# Substitutions in a nanobody against a Massilia UspA domain

A surface that mixes greasy helical side chains with acidic residues and exposed backbone asks a binder to cover the nonpolar parts without stranding the polar ones. A nanobody faced such a site on a UspA domain-containing protein from unclassified Massilia. All structures and binding outcomes here were computed, not measured.

Target: MPNAILLPTDGNPRAAPAIERCMRLARAHAATVIGLYLLPCEDLSTPEDHSYLPERERPASIIRARDELCAVKAAAAQAGVPCVVLTRCGASPYDAAISAALERQCDLIFLDAMERAPDGGELAALEQSGLELAGATVSRQES

Starting nanobody: EVQLVESGGGVVQPGGSLRLSCVASRIISEYRSYAWYRQTPGNQRDWLATIFGGDFPTYADSVKGRFTVSRDNAKNTVYLQMNSLRPEDTALYYCRDSYYSYWGQGTLVTVSS

Computed backbone of the complex, before any changes:
Amino acid sequence: MPNAILLPTDGNPRAAPAIERCMRLARAHAATVIGLYLLPCEDLSTPEDHSYLPERERPASIIRARDELCAVKAAAAQAGVPCVVLTRCGASPYDAAISAALERQCDLIFLDAMERAPDGGELAALEQSGLELAGATVSRQES
Amino acid sequence: EVQLVESGGGVVQPGGSLRLSCVASRIISEYRSYAWYRQTPGNQRDWLATIFGGDFPTYADSVKGRFTVSRDNAKNTVYLQMNSLRPEDTALYYCRDSYYSYWGQGTLVTVSS
Repeated sequence: MPNAILLPTDGNPRAAPAIERCMRLARAHAATVIGLYLLPCEDLSTPEDHSYLPERERPASIIRARDELCAVKAAAAQAGVPCVVLTRCGASPYDAAISAALERQCDLIFLDAMERAPDGGELAALEQSGLELAGATVSRQES
Repeated sequence: EVQLVESGGGVVQPGGSLRLSCVASRIISEYRSYAWYRQTPGNQRDWLATIFGGDFPTYADSVKGRFTVSRDNAKNTVYLQMNSLRPEDTALYYCRDSYYSYWGQGTLVTVSS
């Protein structure tokens, strides 16, 4: 029974239905949701609190992150689910998600809000993480 | 922007051991994760291991049981302990920060009889 669910997002324009499904899962288990936006990160921006970064590419990506995380928080509020949100850079976004889940003591990662699929190393890390995977369509195909 | 310096490569006989080091020039927090890869000429880089924050290692099947990844957050350093080395482990070894797309320079490991 999960106590905390990590919900990574990467700017998927079709994330809203997955976010809603994650909140229903969280509510069913009385779990907290940790919403995580994964920035496409090629620069030196520190992941955790970066509204202060240089404005070149960052203002657009920061705006997208805030908009998506606002949507996550709104969905959580509507579902009656406690929610915390954060941002990370993620050149290896699934590894960044696993790191965030371990830091926040999440029991489960809800994967359907991600647009990008894991690479071979990220897939191996997910499989070895000991975390429960829900909504995972990345490597598994259900019959 | 992030610079990674690998070291510890060298020539070793089959069955031998080496420890590789990777020092990152910028360490943000204990939450950083690092991965080791290797590459032979003409081939793609192969993932070997990733160490997450909280000292949580993961491994490719090809090295599990022989290689051990570890980290020292105070020194911003990641290690790859390689035991029971085989000639097929000969490669250029790279460290990568999972947050950034940069590759280090690599360190050459040669396993020869």

Numbering is sequential along each chain, not by an antibody scheme. Substitutions were always in the nanobody, and each candidate was compared with the working design, the best so far.

1. I28M+Y59F+R96Q touched each CDR. Ile28 had no steady contact, Tyr59's backbone hydrogen-bonded to target Gln128, and Arg96 grazed target Ala91 and Ser92. Predicted affinity was lower. No reliable pose emerged, leaving the responsible substitution unknown.

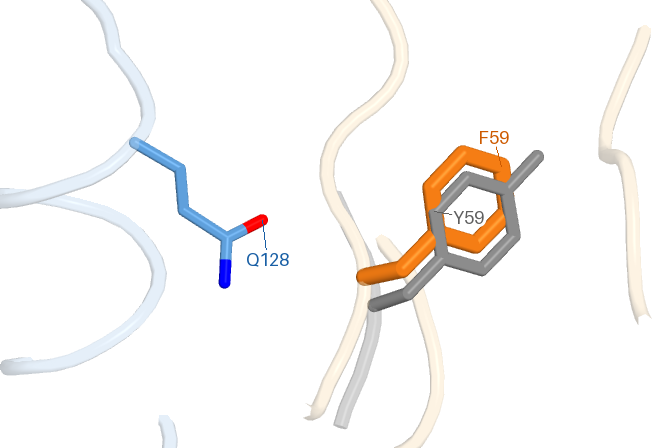
Y59F near Gln128, with the old side chain gray, the new one orange and the target blue. Only one of the repeated predictions is pictured each time, with dashes for its possible hydrogen bonds; some don't hold up in repeat predictions, and the text doesn't count them.

2. F52I+T58A+S98N changed CDR2 and CDR3. Phe52 lay against target Asp95, Ile98 and Ala125, Thr58 against Ala125 and Gln128, and Ser98 paired backbones with Ala91 and Ser92. The modelled interface improved, making this the working design. Ile52 traded Ala125 for Ser99, Ala58 kept only Ala125, and Asn98 retained the pairing while packing on Ser92. Binder Asn98 and Ser33 both gained hydrogen bonds to Asp95, and binder Phe56 reached Ile98. Satisfying the carboxylate plausibly helped, though no substitution was isolated.

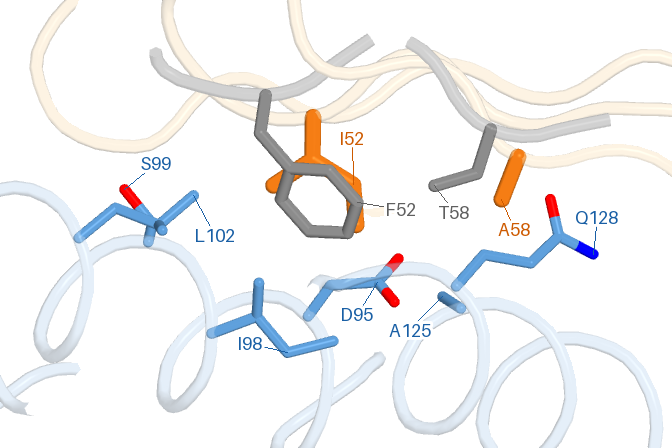
F52I+T58A among target Asp95, Ile98, Ser99 and Ala125.

3. F56I replaced a CDR2 ring resting on target Ile98, Leu102, Gln128 and Ser129. A large predicted loss followed, with no dependable pose. A shorter, branched side chain probably could not span this broad patch.

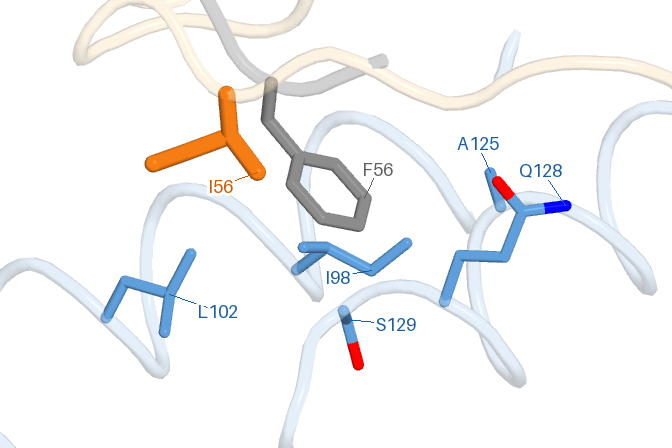
F56I beside target Ile98, Leu102, Gln128 and Ser129.

4. T50F enlarged a CDR2 residue that only brushed target Asp95. The modelled interface deteriorated sharply and the placement became uncertain. The ring may have crowded the hydrogen bonds around that carboxylate.

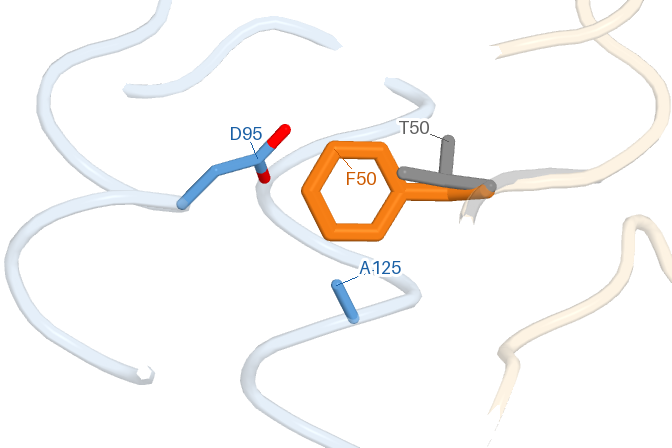
T50F near target Asp95 and Ala125, overlaid on the earlier pose.

5. S101V altered a CDR3 serine at the fringe of target Ala91. It was expected to reduce affinity. Val101 packed against Ala91, but binder Asn98 lost its backbone hydrogen bond to that residue, suggesting that the extra packing disturbed a more valuable pairing.

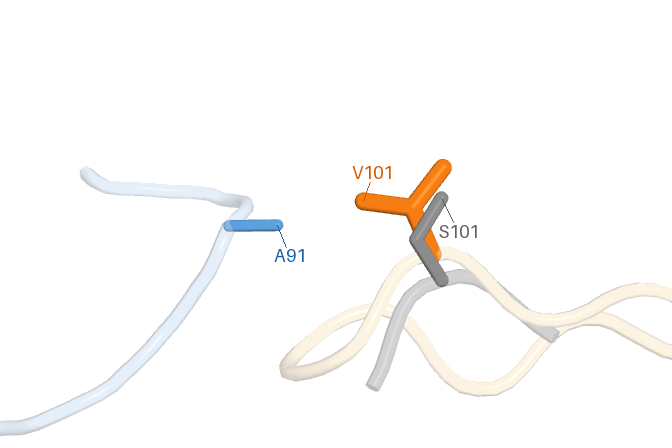
S101V next to target Ala91.

6. Y99F removed the hydroxyl from a CDR3 tyrosine that covered target Cys41, Cys89 and Gly90 and paired backbones with Ala91. Predicted affinity was much lower, and no convincing complex formed. The position may prefer a polar group, although the hydroxyl had no identified partner.

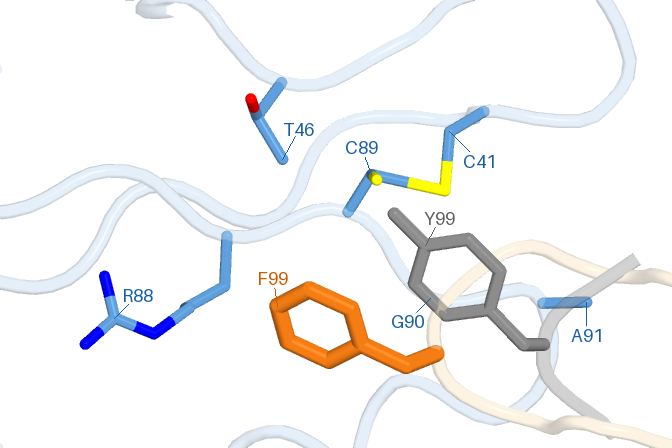
Y99F with target Cys41, Cys89, Gly90 and Ala91.

7. Y59F came alone this time, at the CDR2 residue whose backbone bonded to target Gln128. The result was a large predicted loss without a settled pose. The contacts did not explain it, since phenylalanine offers the same backbone.

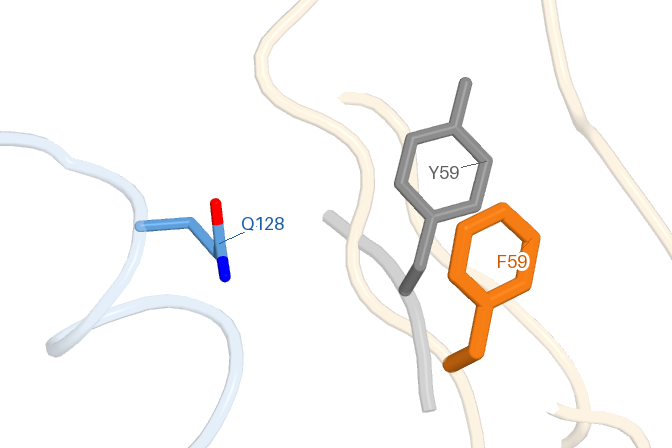
Y59F near target Gln128.

8. G53F+F56Y+N98G altered Gly53, which skimmed target Ser99, Phe56 on the Ile98 and Leu102 patch, and Asn98, bonded to Ala91, Ser92 and Asp95. The modelled interface deteriorated badly, leaving no trustworthy pose. Added bulk, a hydroxyl on a greasy patch or the missing amide could each have contributed.

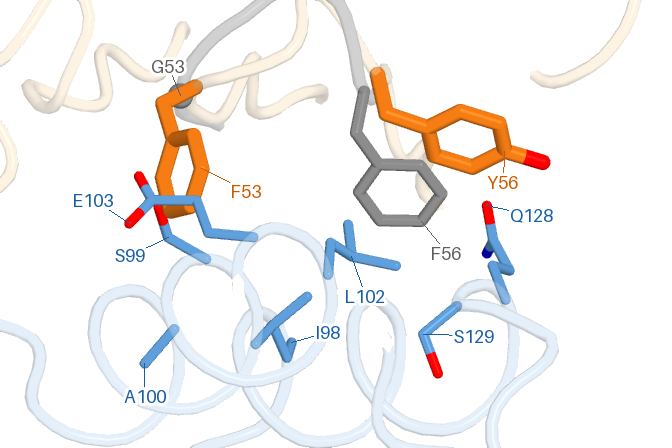
F56Y+G53F near target Ile98, Ser99 and Leu102, overlaid on the earlier pose.

9. Y31L+Y59F+Y99F replaced tyrosines contacting target Arg88, Gln128 and the Cys89 region, respectively. Predicted affinity fell steeply, and the binder could not be placed reliably. Y59F and Y99F had each done this alone, so little was learned about Leu31.

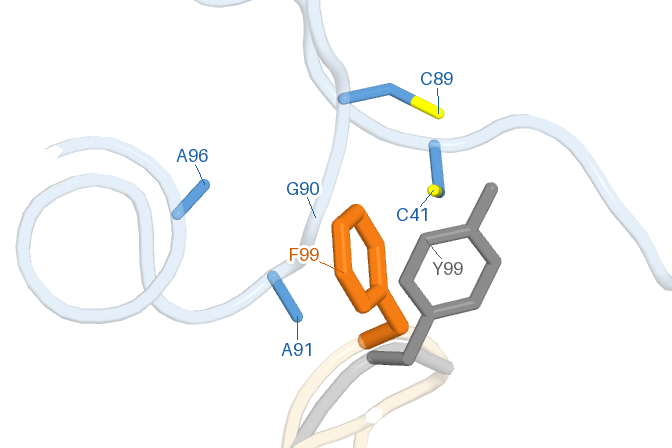
Y99F near target Cys41, Cys89 and Ala91, overlaid on the earlier pose.

10. R26G+Y31F+Y99L changed Arg26, which grazed target Leu44, Tyr31 against Arg88, and Tyr99 over Cys89. The set was expected to reduce affinity greatly and gave no firm pose. Another nonpolar residue at 99 was a possible cause, but the CDR1 substitutions could not be excluded.

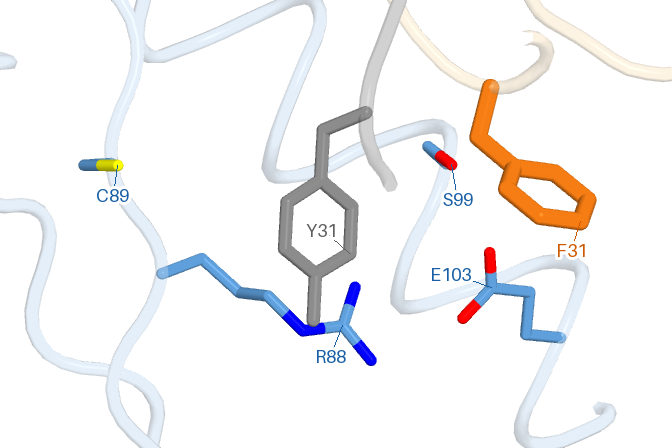
Y31F near target Arg88, Cys89 and Glu103, overlaid on the earlier pose.

11. I28V+Y31Q+Y59A shortened Ile28, which lacked a steady partner, and removed the rings of Tyr31, against target Arg88, and Tyr59, beside Gln128. The predicted loss was large and the pose unresolved. Either tyrosine might have been providing packing or loop support.

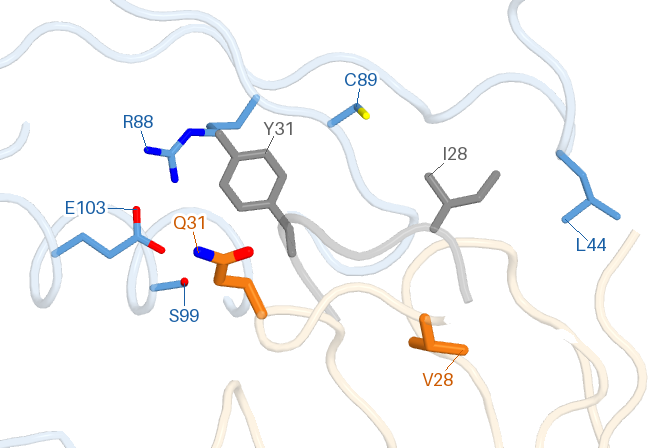
Y31Q+I28V near target Leu44, Arg88 and Cys89, overlaid on the earlier pose.

12. S33K+Y59H+R96T changed Ser33, hydrogen-bonded to target Asp95, Tyr59 beside Gln128, and Arg96 at the edge of Ser92. Predicted affinity was far lower, with no credible pose. Lysine complements aspartate in charge but may have been too long here, and losing Tyr59 could have sufficed.

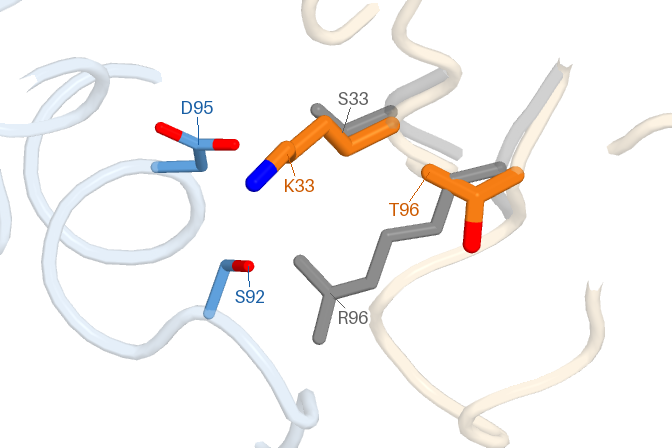
S33K+R96T near target Ser92 and Asp95, overlaid on the earlier pose.

13. R26L+R96S+Y99M replaced arginines lightly touching target Leu44 and Ser92, plus Tyr99 over Cys89. The modelled interface deteriorated severely and no clear binding mode remained. Methionine again left position 99 nonpolar, though the arginines might also have mattered.

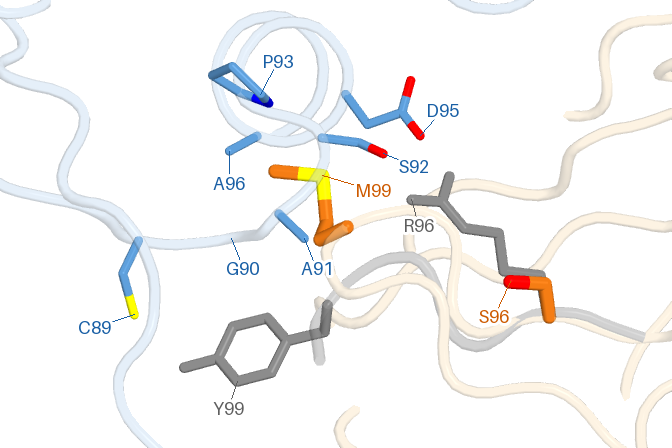
Y99M+R96S near target Cys89, Ala91 and Ser92, overlaid on the earlier pose.

14. S33T+F56L+N98F altered the hydrogen-bond partners of target Asp95, Ser33 and Asn98, and the ring covering Leu102. A heavy predicted loss resulted, without a reliable pose. Phe98 could not donate a side-chain hydrogen bond, and Leu56 may have shared isoleucine's limited reach.

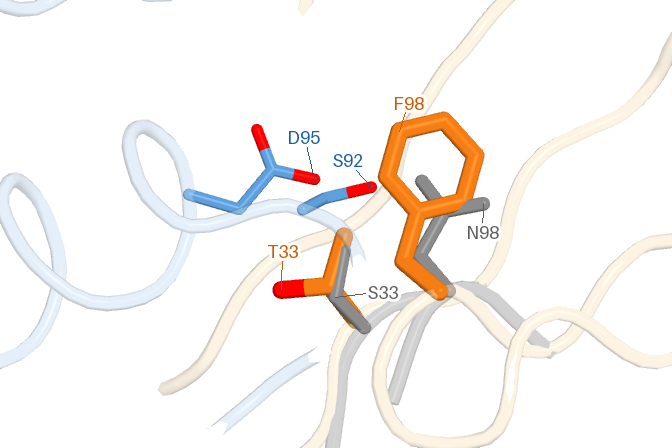
N98F+S33T near target Ser92 and Asp95, overlaid on the earlier pose.

15. P57T replaced a CDR2 proline that scarcely reached target Gln128. Predicted affinity was higher, and the substitution was carried forward. Thr57 remained peripheral, but binder Phe56 gained contact with Ala125 and Ala58 with Gln128. Releasing proline's backbone constraint probably let these neighbors settle against the helix.

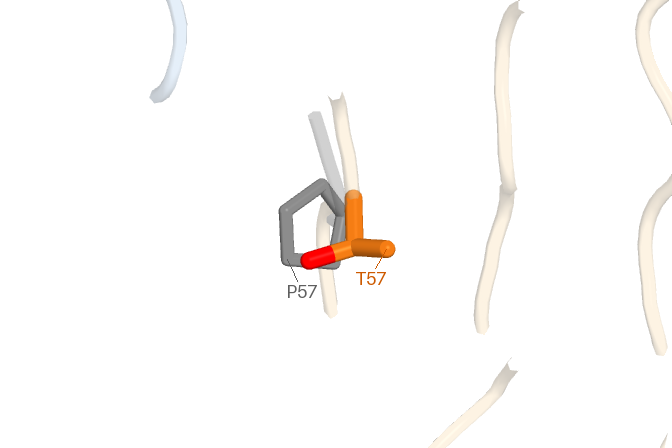
P57T in the nanobody.

16. E30R+R32G+Y99N changed Glu30 and Arg32, CDR1 residues without steady contacts, and Tyr99, which covered target Cys41, Cys89 and Gly90. This brought a predicted gain and became the working design. Arg30 formed a salt bridge with target Glu103, despite lying near the like-charged Arg88, while Gly32 stayed uninvolved. Asn99 gave up the ring's packing but kept the backbone bond to Ala91, and binder Asn98 stopped packing on Ser92. The salt bridge may have outweighed these costs, but the contributions were not separated.

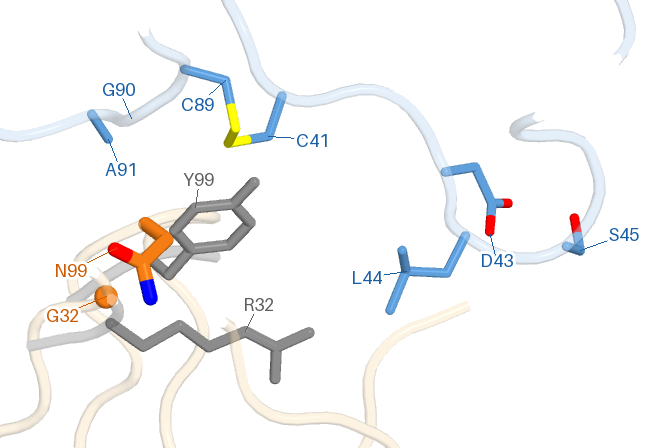
Y99N+R32G near target Cys41, Cys89, Gly90 and Ala91.

17. A58I enlarged the CDR2 alanine lying against target Ala125 and Gln128. It was expected to reduce affinity drastically, and no stable placement was found. Threonine had fitted here in the starting design, but isoleucine probably exceeded the space available.

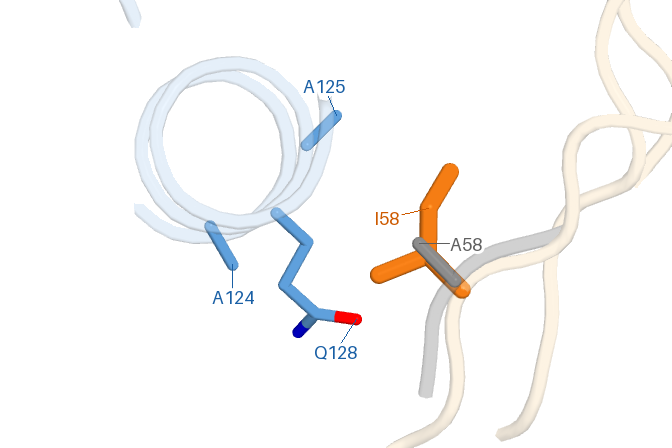
A58I beside target Ala124, Ala125 and Gln128.

Candidate 16 was the best overall, carrying E30R+R32G+F52I+P57T+A58's parent substitution T58A, together with S98N+Y99N. Its predicted affinity was far higher than the starting design's, and its interface was modelled with confidence.

Final nanobody: EVQLVESGGGVVQPGGSLRLSCVASRIISRYGSYAWYRQTPGNQRDWLATIIGGDFTAYADSVKGRFTVSRDNAKNTVYLQMNSLRPEDTALYYCRDNNYSYWGQGTLVTVSS

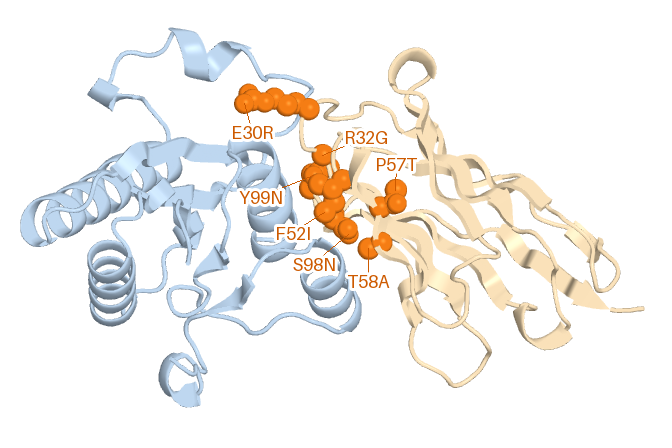
The final complex, with the target pale blue, the nanobody pale orange and substituted side chains as orange spheres.

On the target's helices, the predictions favored fitted nonpolar packing: binder Phe56 across Ile98, Leu102 and Ala125, a compact Ala58 against Ala125 and Gln128, and Ile52 beside Ile98. Threonine was preferred to proline at 57. Framework Trp47 covered target Gly121 and Ala124, although it was never varied.

For the polar features, the best model used small neutral donors, binder Ser33 and Asn98, at target Asp95, and paired the backbones of Asn98 and Asn99 with Ala91. Binder Arg30 met Glu103, while Tyr31 lay against Arg88 and hydrogen-bonded to the backbone of Cys89. Several of these preferences rested on combined substitutions and were less certain.

The predictions argued against large nonpolar side chains at binder positions 50 and 58, valine at 101, and losing the ring at 56. They also favored keeping Tyr59, for reasons the contacts left open, and a polar-tipped residue at 99, where tyrosine and asparagine were accommodated but every candidate with a nonpolar replacement brought a predicted loss.